The target is the small ribosomal subunit protein uS10c, and the binder is an antibody Fv with a heavy and a light chain, each numbered sequentially from its own first residue.

Target sequence: MKIRLQIKAYDYRLMNQVCDKICSIVTLTNANLKGPVPLPTRRKIYCVLRSPHVNKDAREHFEIKTYKRLIDIQNSSLQTIDSLKQLNLPAGIDLCVNFI

Starting binder: VH: EVQLQESGPSLVKPSQTLSLTCSVTGDSVSSDPYSWIRKFPGNKLEYMGYIVDEDDTAYHPSLKSRISITRDTSKNQYYLQLNSVTTEDTATYYCASKLEYVWGAGTTVTVSS VL: DIVLTQSPATLSVTPGDSVSLSCRASQSYSSFFHWYQQKSHESPRLLIKYTATRVSGIPSRFSGSGSGTDFTLSINSVETEDFGMYFCQQDSEEFWTFGGGTKLEIK

Here is the predicted structure of the unmutated complex.
């Protein structure tokens, strides 16, 4: 049974922690791990006024990046699935699970 | 086991479009992100980009205005298009699986008048 | 951009010698670092993934180590079939980045 995980996060270090936990679970439950591999980073750029005056040269730009990674798990067991379901995901992580 | 094979022209004239095909066997082209990579004379490797699906592609910023990567799931193939080539685009081009780190044999493309 | 610097550029050895190939990254990575072998007229072949995990079918004389920005591929008792180019690669960024390579050649 093949499972595909897509993980999204705004924090690169938090993403690494979650990926490490997932990889540990897969290894401990004797499933086969493929990845993690990074996928396209989504960027949103916002333009805001830097100060309350009308001078448009005072504009600032900031960006929000959404990091995304793909992990495939092969030869997963019910133990693998149960362990992943019990995984405590920190705030700021979005995990999508697809069976394939 | 996944296997990859590049095909396309070995000679392209400057200002033309380079088009290459990667044929995938042993796995579905839709089940893995697939990449294009090139090796210049002098052994420098450059990652060009990859495709996850038709709406989810990523291209290296240095190529973004000239590159297109597409796929055809019915033929189990994916494709590279590189527009407006110059002699600096002369390289060996590889397709590769992003999840399995498997590379094709490579195809050498020379850009010359 | 991430820069991978490999050293030495060329390493001349006699079969039976043990060698270490170095790769230094401009930024710190913990798990997305890989090593390839490329012989003349062949495609790159993955040897080590995620710093230290030997790929199935790769001889045990190959091993990887490293942390932070410093990574090493070790070949214990080089065999004649091992001569060729070696590349380090990272994929913790969206795009793969490669080192310039180390040529392993017979002395």

The structures and the effects on binding described here are all computed, not measured in any experiment.

Q: Please excuse the basic question, but what does heavy D32E + heavy D56H + light D91Y + light E93S do to affinity for the target?

A: It leaves it about the same, by prediction, so the starting design stays the running best. In CDR-H1, heavy D32 only grazes target R4, and E32 does likewise. In CDR-H2, heavy D56 rests against target P40, and so does H56. The larger change is in CDR-L3: light D91 has slight contact with V37 and P38, while Y91 lies against P36 and P38 and hydrogen-bonds to the backbone of P36. Light E93 brushes P38, and S93 brushes R69 instead. Light F32 also reaches C19 and C23. These added contacts bring no predicted gain, and the contacts alone don't show why.

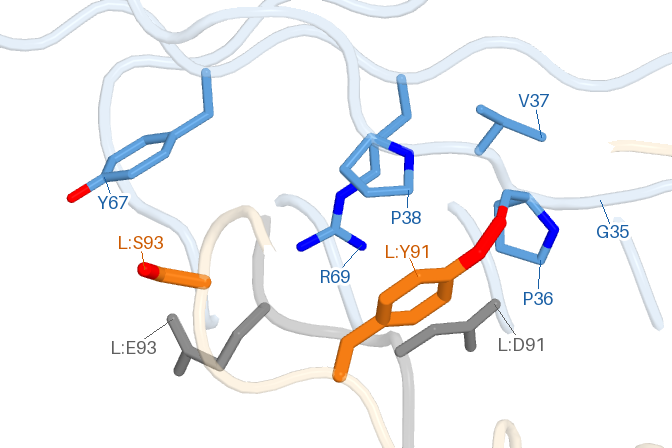
Light D91Y and light E93S, with the old binder laid onto the new pose: old side chains are gray, new ones orange, and target residues G35, P36, V37, P38, Y67 and R69 blue. In every panel, a dashed line is a polar contact in that particular model; the text follows the consensus of the predictions, so the two can differ.

Q: If you tried light E93Q in the binder, what outcome for binding would you anticipate?

A: Essentially no change is predicted, and the running best stays as it is. Light E93 sits in CDR-L3, where it touches target P38 only lightly. Q93 is similar in size but has no charge, and it makes the same light contact. The likely reason is that the negative charge has no close partner here, so little is lost with it.

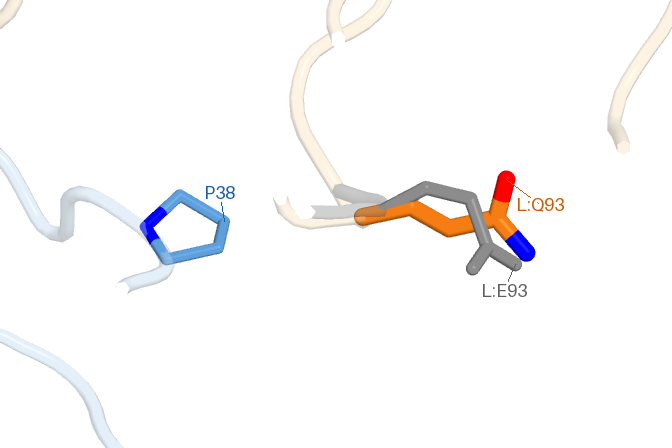
Light E93Q beside target residue P38.

Q: Is the heavy Y50S + heavy D56Q + heavy L99N + light E94H mutant a stronger binder?

A: No, it is predicted to bind about as well as the running best, which is kept. Heavy Y50, in CDR-H2, lies against target L39 and P40, and S50 has no steady contact. Heavy D56 gives up its packing against P40 for Q56's light touches on P40 and K68. In CDR-H3, heavy L99 is buried against K34, V37 and L70, whereas N99 only skims R4, K34, V37 and D72. In CDR-L3, light E94 loses its contact with P40 and its hydrogen bond to the backbone of T41, and H94 merely brushes T41 and R43. The binder also shifts on the target, bringing heavy V52 against L39 and light S30 against Y12 and Y67. Those new contacts may offset the losses, though the four mutations can't be judged separately.

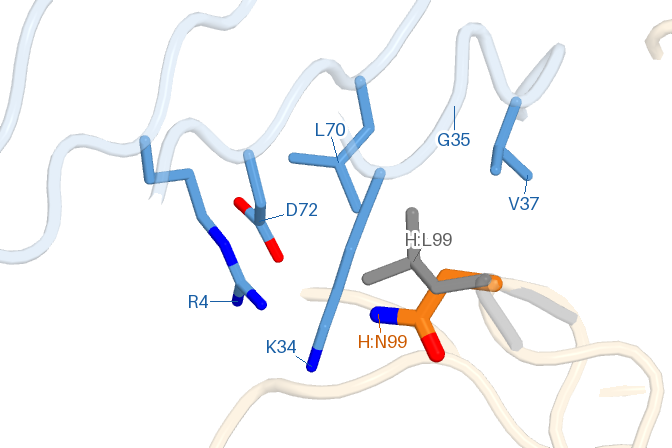
Heavy L99N with target residues R4, K34, G35, V37, L70 and D72.

Q: Predict the outcome of light D91I on complex formation with the target.

A: Complex formation is predicted to be favoured: this mutant is better than the running best and replaces it, so I91 is carried forward. Position 91 is in CDR-L3, beside the target's G35–P38 stretch. Light D91 has slight contact with V37 and P38, and I91 has equally slight contact with G35, P36 and P38. Around it, heavy P33 now meets V37, heavy Y101 hydrogen-bonds to the backbone of G35, and light F32 reaches C23, while light E94 loses its hydrogen bond to the backbone of T41. As this is a single mutation, the gain belongs to it. A plausible reason is that an apolar side chain sits more comfortably than a charged one beside these prolines.

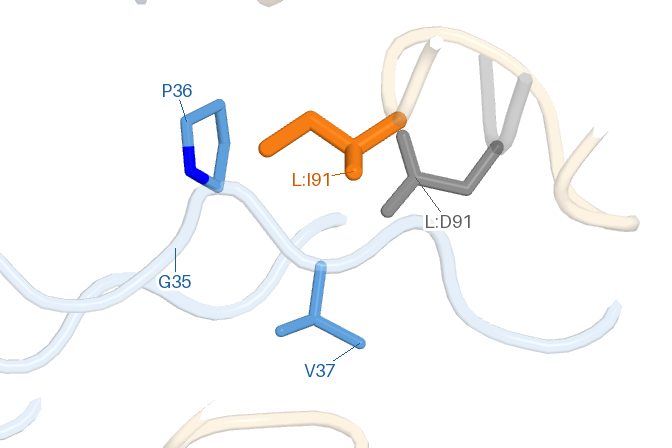
Light D91I with target residues G35, P36 and V37.

Q: Is light S92R a neutral change as far as binding goes?

A: No, it's predicted to be beneficial, and R92 joins the running best. Light S92, in CDR-L3, only skims target Y12, P38 and R69. R92 reaches the helix that carries N16 and D20, where it packs against N16, hydrogen-bonds to it and forms a salt bridge with D20. Nearby, light K49 gains a hydrogen bond to N32 and light E93 gains one to Y12. The mutation is tested alone, so the credit is its own, and the probable cause is the pairing of its positive charge with the acidic D20.

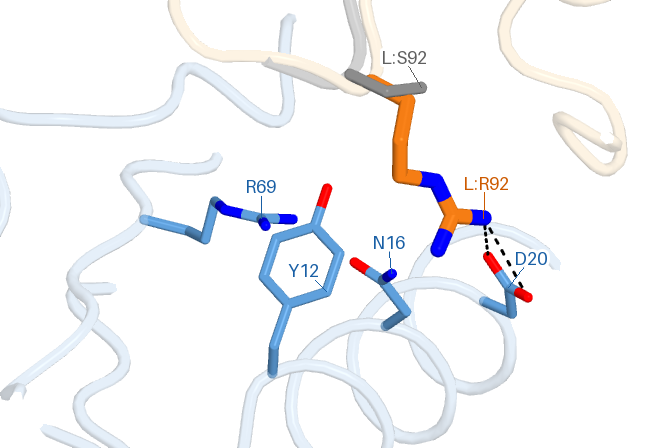
Light S92R with target residues Y12, N16, D20 and R69.

Q: Should heavy V52D + heavy D53L + heavy K98M + light E94D be considered a gain-of-binding mutant?

A: Yes, it is predicted to gain binding, and all four mutations enter the running best. In CDR-H2, heavy V52 lies against target P40, while D52 covers L39 and P40 and adds a salt bridge with K68. Next to it, heavy D53 has no steady contact, but L53 packs against Q6. In CDR-H3, heavy K98 and M98 both rest on V37. In CDR-L3, light E94 makes only light contacts, whereas D94 packs against T41, hydrogen-bonds to both its backbone and its side chain, and forms a salt bridge with R43. The pose shifts as well: heavy E54 now pairs with K8 and K68, while heavy Y101 loses G35, light F32 loses C23 and light K49 loses N32. Acidic side chains meeting basic target residues may well help, but no single mutation can claim the gain.

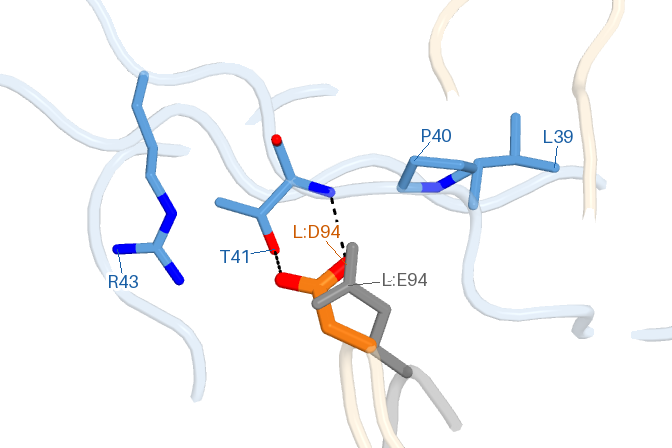
Light E94D with target residues L39, P40, T41 and R43, and the old binder laid onto the new pose.

Q: Please excuse another basic question, but what does heavy D52V + heavy E100D + light Y29V + light E93S do to affinity for the target?

A: It raises it, by prediction, and the four mutations become part of the running best. Heavy V52 still covers target L39 and P40 but gives up D52's salt bridge with K68. In CDR-H3, heavy E100 both packs against K34 and pairs with its charge, and the shorter D100 keeps only the charge pairing. Light position 29, in CDR-L1, has no steady contact before or after. Light E93 rests on Y67, while S93 just brushes Y12, P38 and R69. With another shift in pose, heavy S31 gains a hydrogen bond to R4, heavy P33 moves from L39 to V37, heavy Y50 moves from L39 to P38, and heavy E54 loses K8. The new arrangement may matter more than any one side chain, but the mutations aren't separated.

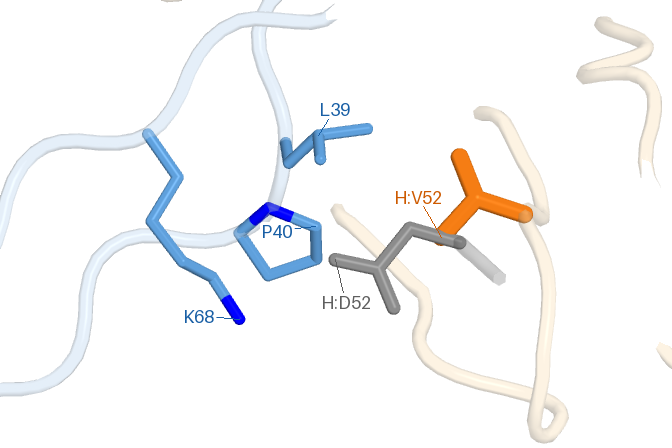
Heavy D52V with target residues L39, P40 and K68.

Q: If you tried heavy L99H + light S30D + light Y50W + light R92N in the binder, what outcome for binding would you anticipate?

A: A large decline is predicted, so none of these mutations is kept. In CDR-H3, heavy L99 packs against target K34, V37 and D72. H99 loses V37, reaches L70 and hydrogen-bonds to D72. In CDR-L1, light S30 hydrogen-bonds to D20, but D30 bonds to N16 instead. In CDR-L2, light Y50 hydrogen-bonds to the backbone of L33 and G35; W50 loses both bonds and packs against C23, L33 and P36. In CDR-L3, light N92 gives up R92's contacts with N16 and its salt bridge with D20, settling against Y12 with a backbone hydrogen bond. The lost charge pairing at D20 probably contributes, though the blame can't be divided among the four.

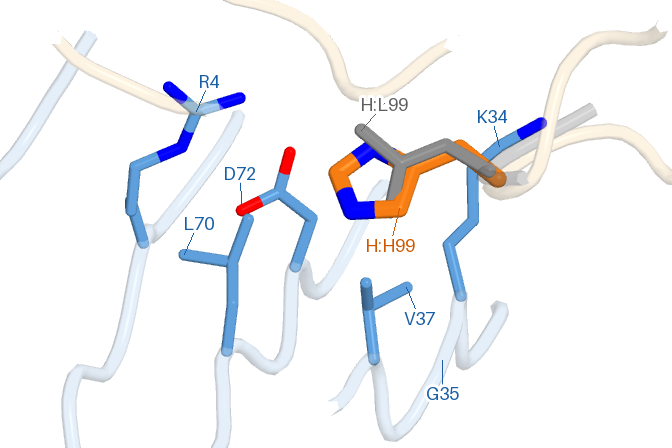
Heavy L99H with target residues R4, K34, G35, V37, L70 and D72.

Q: Is the heavy P33R mutant a stronger binder?

A: No, it's predicted to be a weaker binder, and the running best keeps P33. This CDR-H1 proline sits against target V37 and L70. R33 touches V37 and P38 instead, leaving L70 to heavy L99. Its neighbours suffer too: heavy S31 loses its hydrogen bond to R4, and heavy D32 loses its salt bridge with R4, although D32 also moves away from the like charge of D72. The mutation is tested alone, and the likely problem is a long, charged side chain where a compact, apolar one fits.

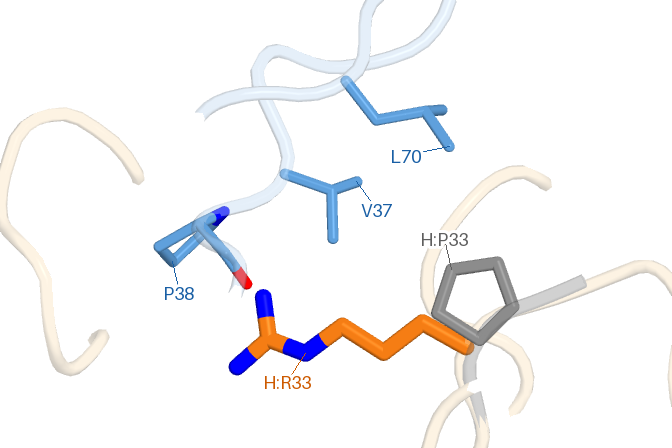
Heavy P33R with target residues V37, P38 and L70.

Q: Predict the outcome of light K49D on complex formation with the target.

A: It is predicted to leave complex formation essentially unaffected, and the running best doesn't change. Light position 49 is in the framework next to CDR-L2, and neither K49 nor D49 has a steady contact with the target. Even reversing the charge therefore seems to matter little. The hydrogen bond between heavy S31 and target R4 disappears in this model, with no visible cost.

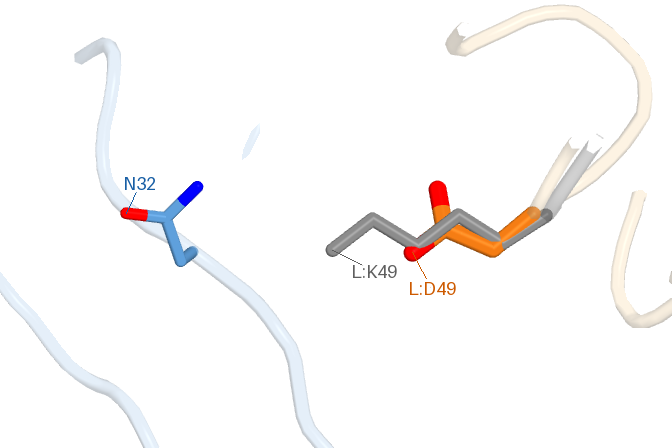
Light K49D near target residue N32.

Q: Is heavy S31E + heavy D32Q + heavy P33M + heavy L99W a neutral change as far as binding goes?

A: Yes, it is predicted to be about neutral, and the running best stands. In CDR-H1, heavy S31 and D32 both engage target R4, by a hydrogen bond and a salt bridge, while E31 and Q32 have no steady contact. Heavy M33 keeps P33's contacts with V37 and L70. In CDR-H3, heavy L99 covers K34, V37 and D72, and the larger W99 spreads over K34, G35, V37, L70, I71 and D72. Heavy Y101 loses its hydrogen bond to the backbone of G35, and light Y50 loses its bond to that of L33. The broad aromatic surface of W99 may make up for the lost polar contacts.

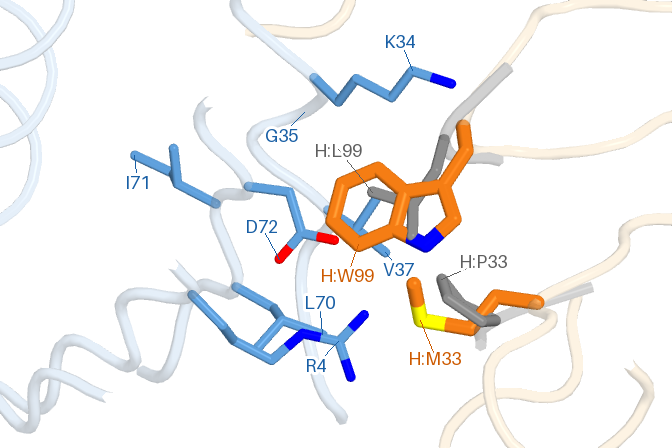
Heavy L99W and heavy P33M with target residues R4, K34, G35, V37, L70, I71 and D72.

Q: Should light S31F be considered a gain-of-binding mutant?

A: No, binding is predicted to be about neutral, and S31 stays in the running best. Light S31, in CDR-L1, only grazes target C23, while F31 packs firmly against it. At the same time, light S30 loses its hydrogen bond to D20 and light F32 loses its contact with C19. The aromatic ring's gain is probably balanced by what its neighbours give up.

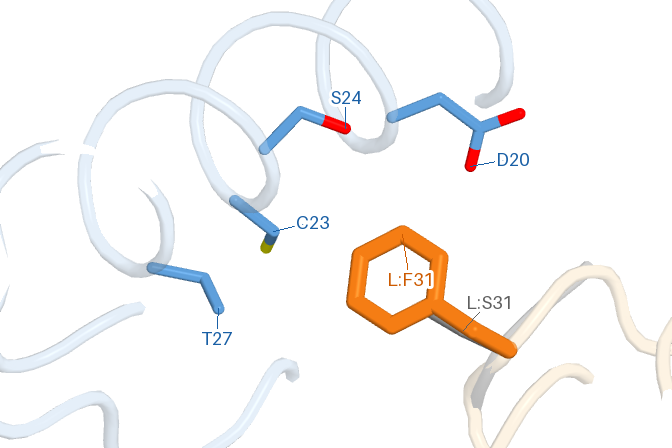
Light S31F with target residues D20, C23, S24 and T27.

Q: Please excuse one more basic question, but what does light S93G do to affinity for the target?

A: It leaves it about where it was, by prediction, and the running best keeps S93. In CDR-L3, S93 has only glancing contact with target Y12, P38 and R69, and G93 has the same. Removing so small a side chain probably takes away little that binding depends on.

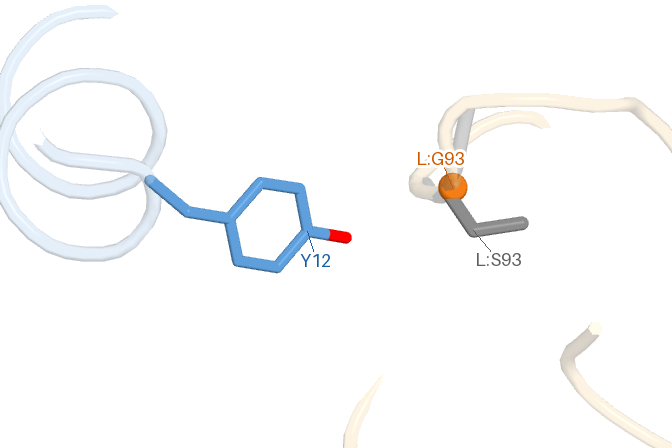
Light S93G beside target residue Y12.

Q: If you tried light S93D in the binder, what outcome for binding would you anticipate?

A: Essentially no change is predicted, and S93 is retained. Like S93, D93 merely brushes target Y12, P38 and R69. The added negative charge forms no salt bridge with R69, which probably explains why it brings no benefit.

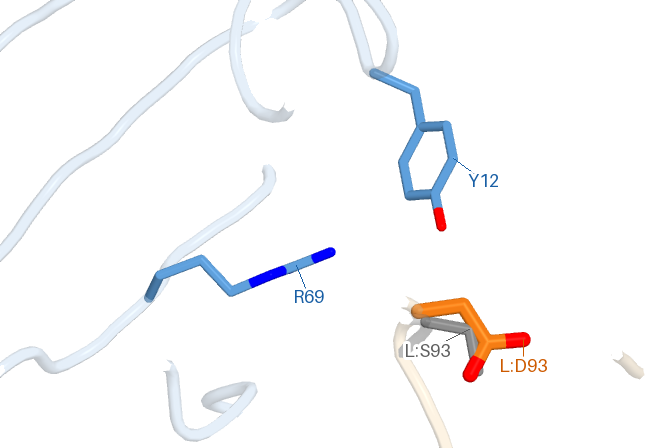
Light S93D with target residues Y12 and R69.

Q: Is the heavy S30A + heavy V52H + light A52S + light I91D mutant a stronger binder?

A: No, it's predicted to be a far weaker binder, and the running best is left as it was. Heavy position 30, in CDR-H1, and light position 52, in CDR-L2, have no steady contact before or after. Heavy V52 covers target L39 and P40, but H52 keeps only L39. Light I91 skims G35 and P36, and D91 touches only P36. Heavy S31 loses R4, heavy Y101 loses the backbone of G35, and heavy Y50 moves from P38 to L39. Putting a charge back at light 91 is a likely contributor, but the mutations come together and their shares are unknown.

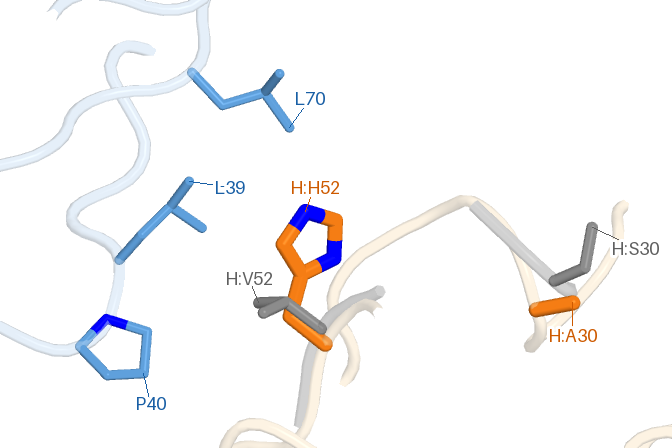
Heavy V52H and heavy S30A with target residues L39, P40 and L70.

Q: Which design is the overall best, and how does it differ from the start?

A: It is the mutant that brought in heavy D52V + heavy E100D + light Y29V + light E93S, and it is predicted to bind far better than the starting design. Compared with the start, it carries heavy D53L, K98M and E100D, and light Y29V, D91I, S92R, E93S and E94D. Heavy 52 is V again, as it was at the start.

Final binder: VH: EVQLQESGPSLVKPSQTLSLTCSVTGDSVSSDPYSWIRKFPGNKLEYMGYIVLEDDTAYHPSLKSRISITRDTSKNQYYLQLNSVTTEDTATYYCASMLDYVWGAGTTVTVSS VL: DIVLTQSPATLSVTPGDSVSLSCRASQSVSSFFHWYQQKSHESPRLLIKYTATRVSGIPSRFSGSGSGTDFTLSINSVETEDFGMYFCQQIRSDFWTFGGGTKLEIK

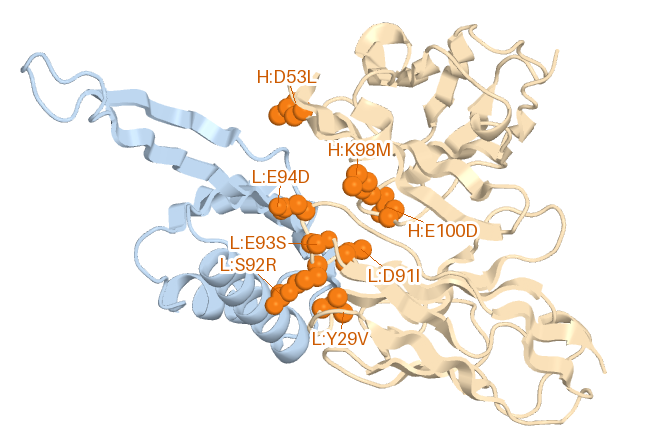
The whole final complex, with the target in pale blue, the binder in pale orange, and the side chains that differ from the start as orange spheres.

Q: So what does this target want from a binder?

A: The predictions favor an apolar centre ringed by matched charges. The centre faces target V37 to P40 and L70. There, heavy 33 wants a compact or apolar side chain: P works, M is tolerated within a group, and R alone is harmful. Light 91 favors I over D, the clearest apolar preference. Heavy V52 covers L39 and P40; D also appears in an improving group, while H appears in a far worse one. Heavy 99 suits L, and W or N is tolerated in company.

At the edge, light 92 wants a positive charge for D20, and R there is a gain on its own. Heavy D100 pairs with K34, and light D94 with R69, though neither is tested alone. Light Y50 hydrogen-bonds to the backbone of L33 and G35, and its replacement by W occurs only in a far worse group.

Other places are forgiving. Light 93 accepts E, Q, S, G or D with little effect, and light 49 tolerates a reversed charge. Contacts with R4 look helpful but not essential, since they vanish in some mutants that hold steady. What to avoid is a charge against the prolines, a bulky charged side chain at heavy 33 and, probably, the loss of the partner for D20.